Researcher: The target is a Sphingobacterium protein containing a DNA-directed RNA polymerase subunit alpha C-terminal domain.

Target sequence: MKELEIDVFISGKKTRFDLGTMDIDSLYRLSMKLRQLLRDNEFILSHIRDADLWELKGELGSRTINILYKNGISTVAGLLATSYNDIEMMEGMGRKSLGEIRILLTEIGKMEAGR

Starting binder: DKLVIIADIDRGRVEARRNGRVIEILELDEDAPEYAGLDETARNDLFISRALTAIARALRDDPETSRKLRIIARNLYARYEEAR

A model of the two together, with the target as the first chain:
Amino acid sequence: MKELEIDVFISGKKTRFDLGTMDIDSLYRLSMKLRQLLRDNEFILSHIRDADLWELKGELGSRTINILYKNGISTVAGLLATSYNDIEMMEGMGRKSLGEIRILLTEIGKMEAGR
Amino acid sequence: DKLVIIADIDRGRVEARRNGRVIEILELDEDAPEYAGLDETARNDLFISRALTAIARALRDDPETSRKLRIIARNLYARYEEAR
Repeated sequence: MKELEIDVFISGKKTRFDLGTMDIDSLYRLSMKLRQLLRDNEFILSHIRDADLWELKGELGSRTINILYKNGISTVAGLLATSYNDIEMMEGMGRKSLGEIRILLTEIGKMEAGR
Repeated sequence: DKLVIIADIDRGRVEARRNGRVIEILELDEDAPEYAGLDETARNDLFISRALTAIARALRDDPETSRKLRIIARNLYARYEEAR
């Protein structure tokens, strides 16, 4: 096959992946981009602020979600409303869990700024 | 020789066209048991993975292209396995 492409239509947008000349390493990177596209558009399609934190189980580890739940935070809106200082003080909240939260909040900020 | 795979996630439909001719059409059956209990991300990953695998099987005369599609399908399937 000399020309091979995958056109993905999601949320009314087309993303084209051209695979015709790719080697195996590039195919692995492309498949990771496809996975991210499917995940990112799912977040765009939902009202992210109302999402239950368990819907984010690829972005937050189960331990991080359980700590937030024990502290009364079950939604993205609840997480966004909680100060970083209060999050840091939660029992069991370590560097790994804080890192996951920081990355998630940064991605949410990019999505909201892109509106 | 050209293969275009059109993955319409909004409609739950994947179509493969080889040199302009449709060779495979796969539609998402949300009620199929393999999708039970999956969130939308895992369901889309599994659906696209299964669709690419079916298309790869239809390309018996082009093992190089079939292999490329199976690599992508395997990586999507790995995320489905992690979500289970």

Modeller: All structures and binding changes here are computational predictions, not observations.

Researcher: Consider the binder edits L3V+D39S+K68A. L3 touches target M1 and L4, D39 has no steady partner, and K68 hydrogen-bonds to the backbone of target L19 and G20. Does this step raise, lower or preserve predicted binding?

Modeller: Raises it greatly, making this the incumbent. V3 keeps target L4 and the strand pairing with E3 and E5, S39 grazes target E42, and A68 rests against target M22 and L27. No single edit can be credited.

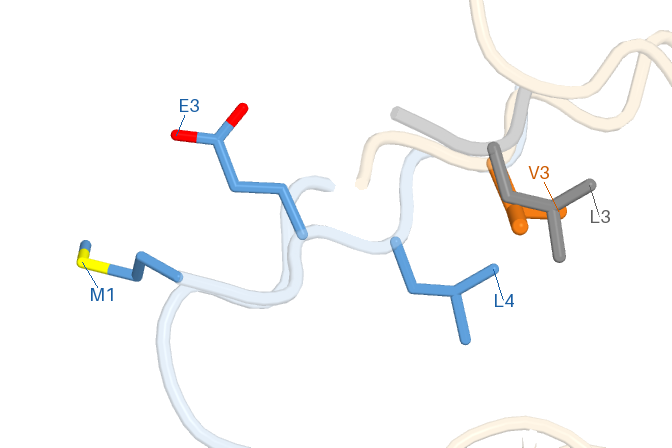
Binder edit L3V, old side chain gray and new orange, with target M1, E3 and L4 in blue. Only one of the repeated predictions is pictured each time, with dashes for its possible hydrogen bonds; the text goes by what most predictions agree on, which may be fewer bonds.

Researcher: Binder I5 pairs with target E5 and D7 and touches I6, while binder D10 hydrogen-bonds to target S11's backbone. Is predicted binding better after I5R+D10F?

Modeller: No, far worse, and no reliable complex emerges. A charge at a hydrophobic strand contact, a bulky ring in the loop, or both may be responsible.

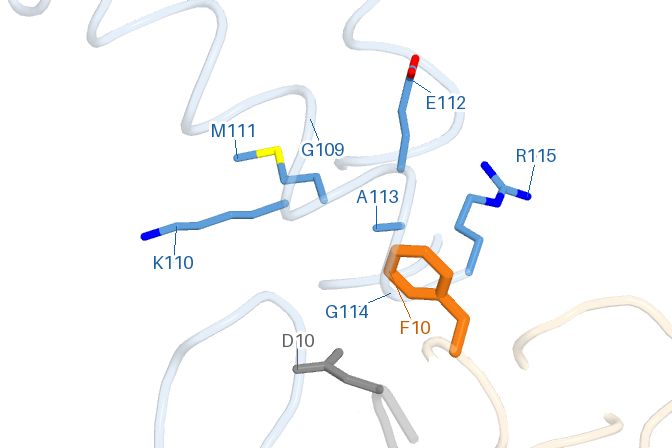
D10F overlaid on the incumbent's pose, near target residues G109 to R115.

Researcher: Binder D1 pairs with target M1 and E3, E40 salt-bridges target R115, and R67 brushes target M22. How does D1Y+E40Q+R67S affect the computed favourability of binding?

Modeller: It goes down. Y1 leans on target K2 but loses the M1 pairing, Q40 loses the salt bridge, and S67 has no lasting contact. Those lost polar links may explain it.

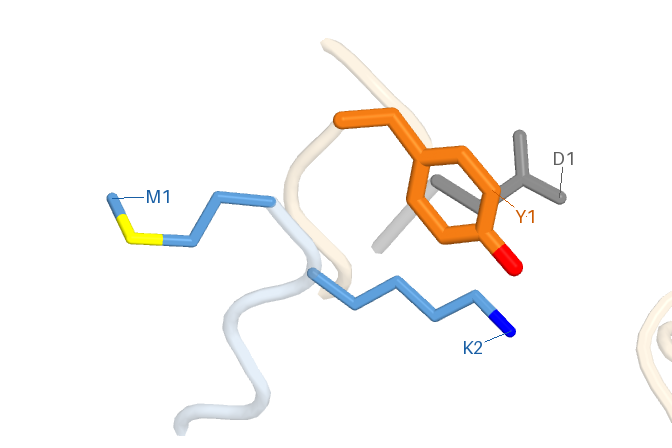
D1Y beside target M1 and K2.

Researcher: D1G+D10E+N75T changes the binder's first strand residue, its loop contact with target I10 and S11, and its second-helix hydrogen bond to target S31. Does it retain less predicted affinity than the incumbent?

Modeller: Yes, far less. E10 still bonds to target S11, but G1 loses its pairing, and T75 meets target S31 and R35 without a hydrogen bond. A frayed strand end could contribute.

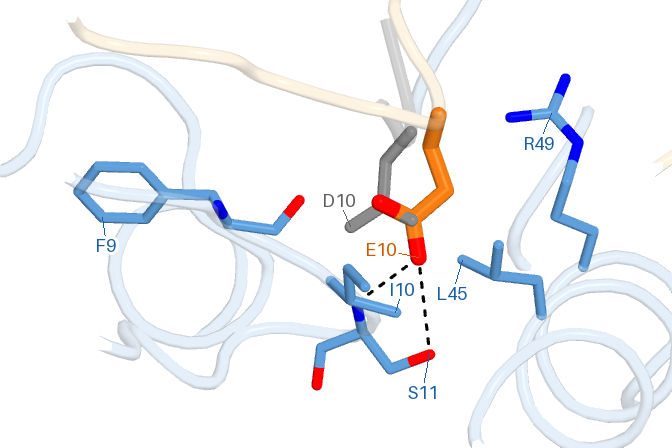
D10E near target F9, I10 and S11, with the incumbent overlaid on the new pose.

Researcher: Consider D8G+I9T+E40D. Binder D8 grazes target F9, I9 nestles among target V8, I10 and L38, and E40 reaches target E42 and R115. Does modelled binding rise, fall or hold?

Modeller: It falls sharply, leaving no dependable placement. Threonine may cover that hydrophobic patch poorly, and glycine may loosen the strand.

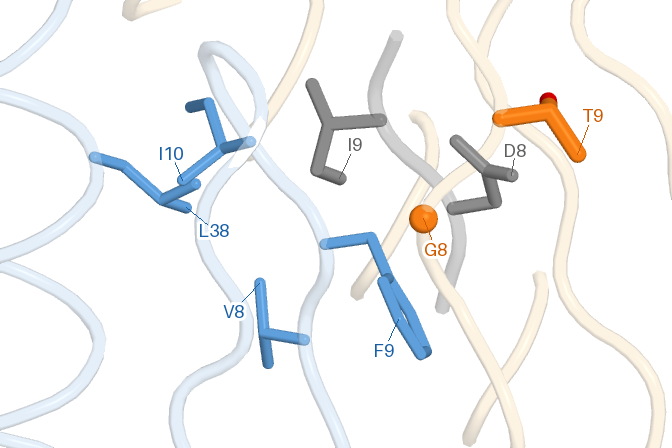
I9T and D8G overlaid on the incumbent's pose, with target V8, F9, I10 and L38.

Researcher: I9A+I72A+R79S shortens binder I9 at that patch, I72 against target L27 and L30, and R79 against target R35. Is predicted binding better, or not?

Modeller: It is much worse, with no trustworthy bound arrangement. Trimming these side chains together probably removes too much packing.

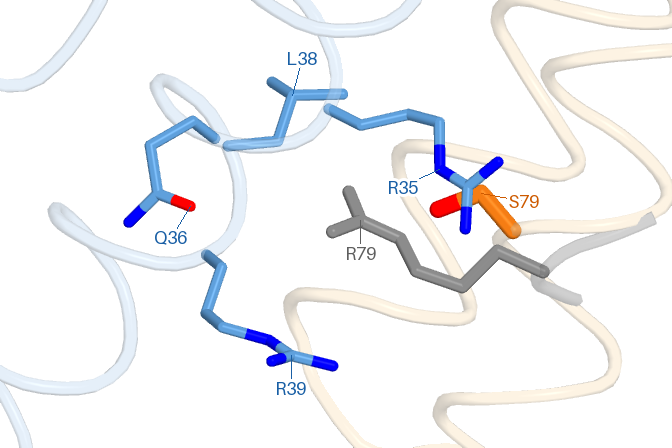
R79S overlaid on the incumbent's pose, near target R35, L38 and R39.

Researcher: Binder D1 pairs with the target strand, L76 touches target L34, and R79 sits near the like charges of target R35 and R39. How does D1N+L76M+R79A affect predicted favourability?

Modeller: It is essentially unaffected, so the incumbent stays. N1 loses the pairing, M76 keeps target L34, and A79 touches target R35. Relief from repulsion may offset the losses.

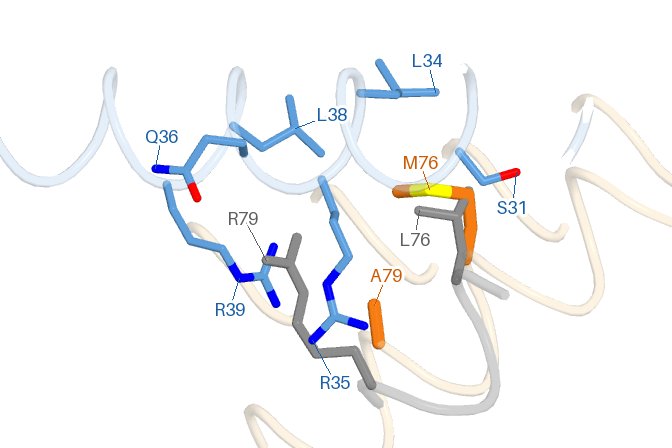
R79A and L76M with target S31, L34, R35 and R39.

Researcher: Binder D45, in the first helix, just reaches target L38, and I72 lies against target L27 and L30. Does D45L+I72L retain less computed affinity?

Modeller: No, it holds more and becomes the incumbent. Binder L45 packs against target R35 and L38, and L72 against target L30 and S31. Leucine plausibly suits the greasy L38 better than aspartate does, though neither edit is tested alone.

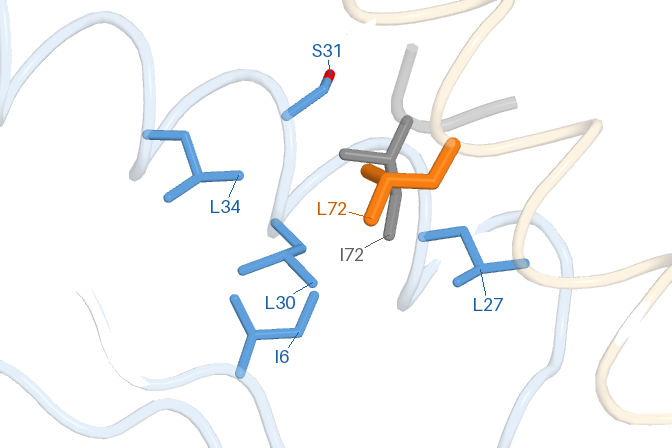
I72L among target L27, L30, S31 and L34.

Researcher: Consider I9R+T65N. Binder I9 contacts target I10 and L38, while T65 skims target K2, L4 and M22. Is predicted binding raised, lowered or preserved?

Modeller: Lowered greatly, and the binder finds no convincing position. Forcing a charge into the hydrophobic patch is a likely cause.

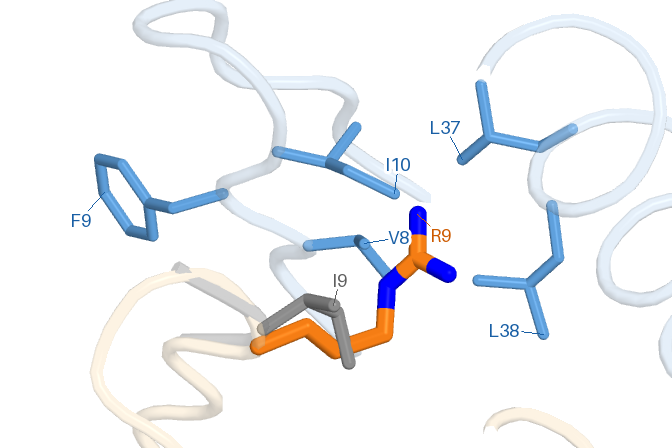
I9R overlaid on the incumbent's pose, with target V8, I10 and L38.

Researcher: Binder E40 touches target E42, A68 touches target M22 and L27, and R79 touches target M32 and R35. Is modelled binding better after E40F+A68K+R79E?

Modeller: Better, yes, and this is the new incumbent. F40 spreads across target I10, L38, N41, E42 and L45. The restored K68 hydrogen-bonds to the target backbone at L19, G20 and M22, and E79 salt-bridges target R35. Added burial, hydrogen bonding and attraction in place of repulsion could each help.

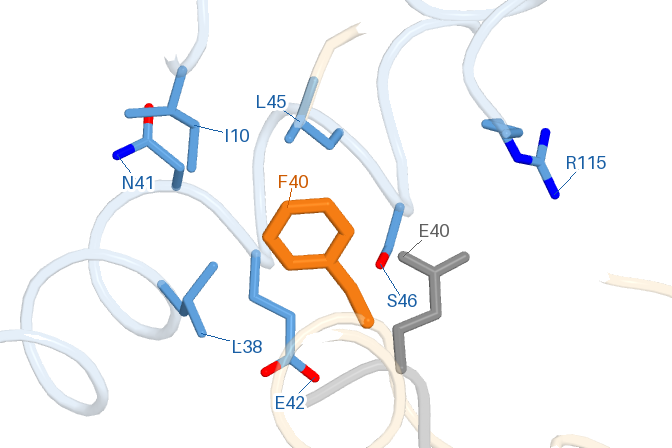
E40F with target I10, L38, N41, E42 and L45.

Researcher: Binder V4 brushes target E5 and D7, D62 salt-bridges target K2, and I71 meets target L27. What does V4K+D62K+I71W do to computed favourability?

Modeller: It stays about level, so the edits are dropped. K4 salt-bridges target D7 but approaches the positive R16, K62 loses its partner, and W71 adds target I24. Gains and losses seem to cancel.

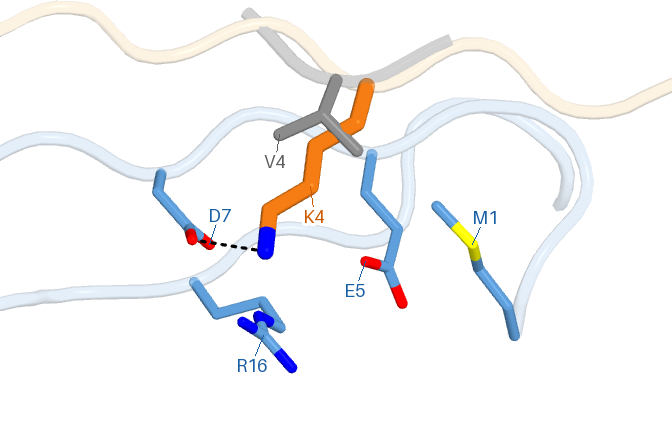
V4K with target M1, E5, D7 and R16.

Researcher: Binder A7 sits on target V8, I9 on target I10 and L38, and S39 grazes target E42. Does A7V+I9L+S39V retain less predicted affinity?

Modeller: No, about the same, and the incumbent stands. V7 keeps its contacts, and V39 rests on target E42. L9 keeps the backbone bond to target F9 but loses its packing, so remaining hydrophobic may be enough here.

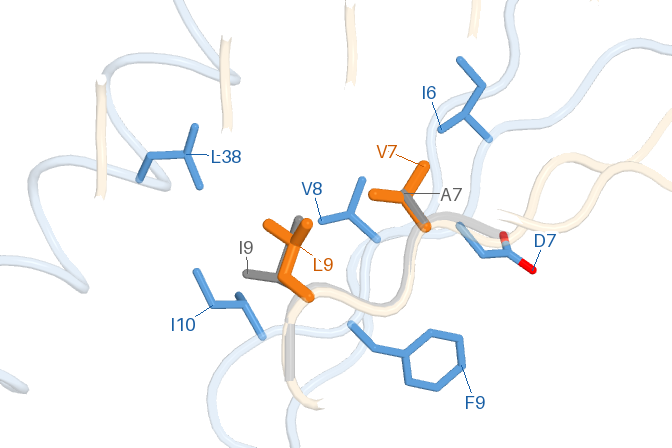
A7V and I9L near target V8, F9, I10 and L38, with the incumbent overlaid on the new pose.

Researcher: Consider D8N+I9Q+A83P. Binder D8 lies on target F9, I9 on target I10 and L38, and A83 skims target R35. Does predicted binding rise, fall or hold?

Modeller: It falls. N8 and Q9 keep those partners, P83 has none, and binder F40 slips off target I10. A polar amide may be costly to bury, and proline may disturb the helix end.

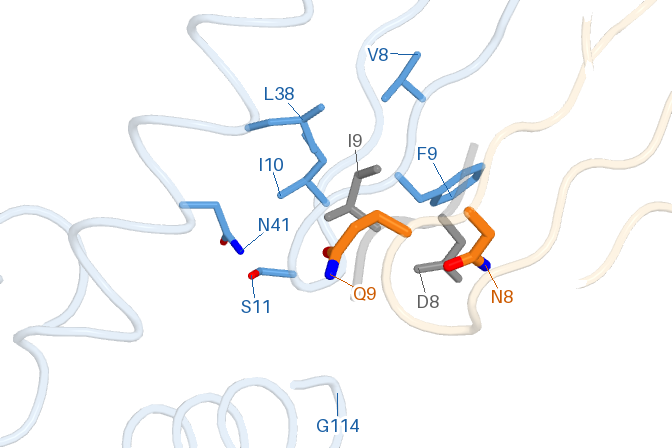
I9Q and D8N with target V8, F9, I10 and L38.

Researcher: With binder D8 against target F9 and D62 salt-bridging target K2, is computed binding better after D8R+D62T?

Modeller: Not better; roughly unchanged, so neither edit is kept. Both new residues touch the same partners, though the salt bridge goes. Neither acid appears essential.

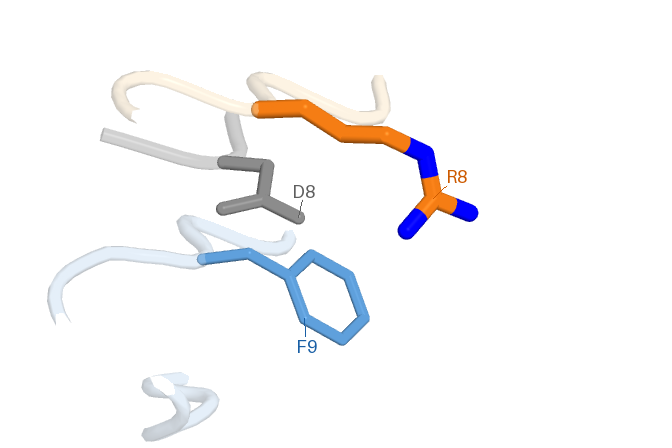
D8R beside target F9.

Researcher: Binder T41 contacts target L38, R39 and E42, N75 brushes target L27, Y28 and S31, and E82 salt-bridges target R35. How is predicted favourability affected by T41R+N75S+E82M?

Modeller: It goes down. S75 hydrogen-bonds to target S31, but R41 brings positive charge near target R39, and M82 gives up the salt bridge. Those charge changes probably suit this arginine-bearing helix poorly.

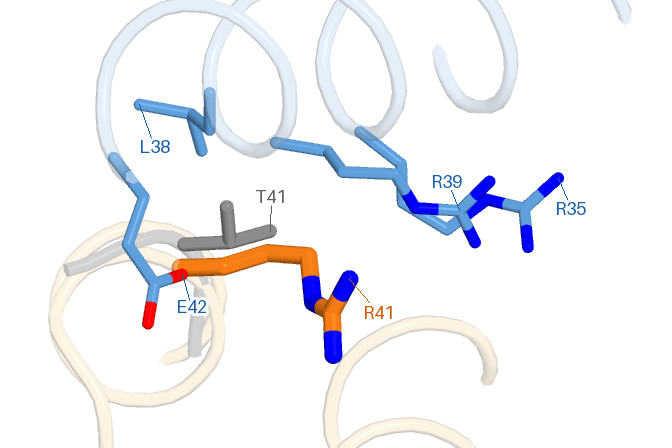
T41R with target R35, L38, R39 and E42.

Researcher: Binder V3 touches target L4, F40 covers the patch around target L38, and A83 grazes target R35. Does V3K+F40I+A83D retain less modelled affinity?

Modeller: No, about the same, leaving the incumbent in place. K3 keeps only its backbone pairing and I40 touches only target E42, but D83 salt-bridges target R35, which may compensate.

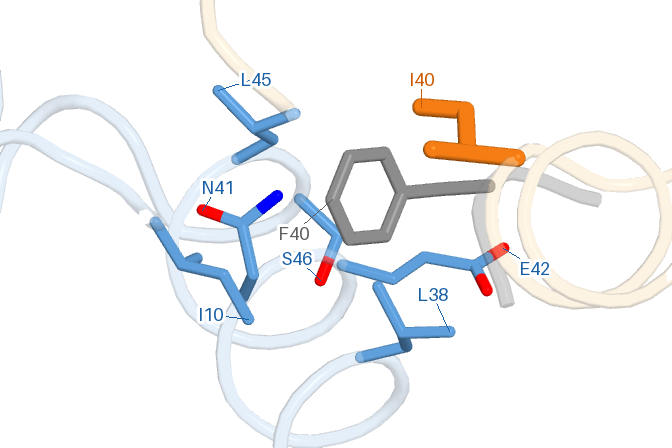
F40I with target I10, L38, N41, E42 and L45.

Researcher: Which design is best overall?

Modeller: The one carrying L3V+D39S+E40F+D45L+I72L+R79E, predicted to bind far better than the start: DKVVIIADIDRGRVEARRNGRVIEILELDEDAPEYAGLSFTARNLLFISRALTAIARALRDDPETSRKLRILARNLYAEYEEAR

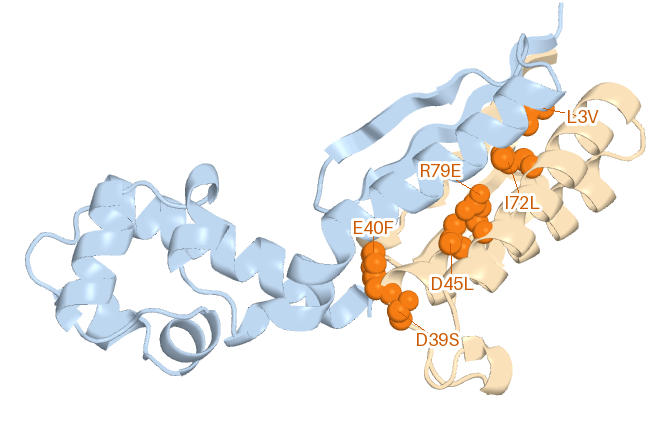
The final complex, target pale blue and binder pale orange, with side chains that differ from the start as orange spheres.

Researcher: What does this target want from a binder?

Modeller: The predictions favour a binder strand paired backbone to backbone along target M1 to F9, with hydrophobic I5, isoleucine or leucine at 9, and D10 retained. In the binder's helices they favour hydrophobic side chains at 40 and 45 around target L38, and at 71, 72 and 76 along target L27, L30 and L34. Acids at binder 79 and 82 complement target R35. Binder K68 offers hydrogen bonds to the target backbone, although alanine there also appears in an improved design, and positions 8 and 62 tolerate some change.

They disfavour variants with small, polar or charged residues at binder 9, arginine at 5 or 41, larger residues at 10, or alanine at 72. Because every step combines edits, these preferences for individual positions remain inferences.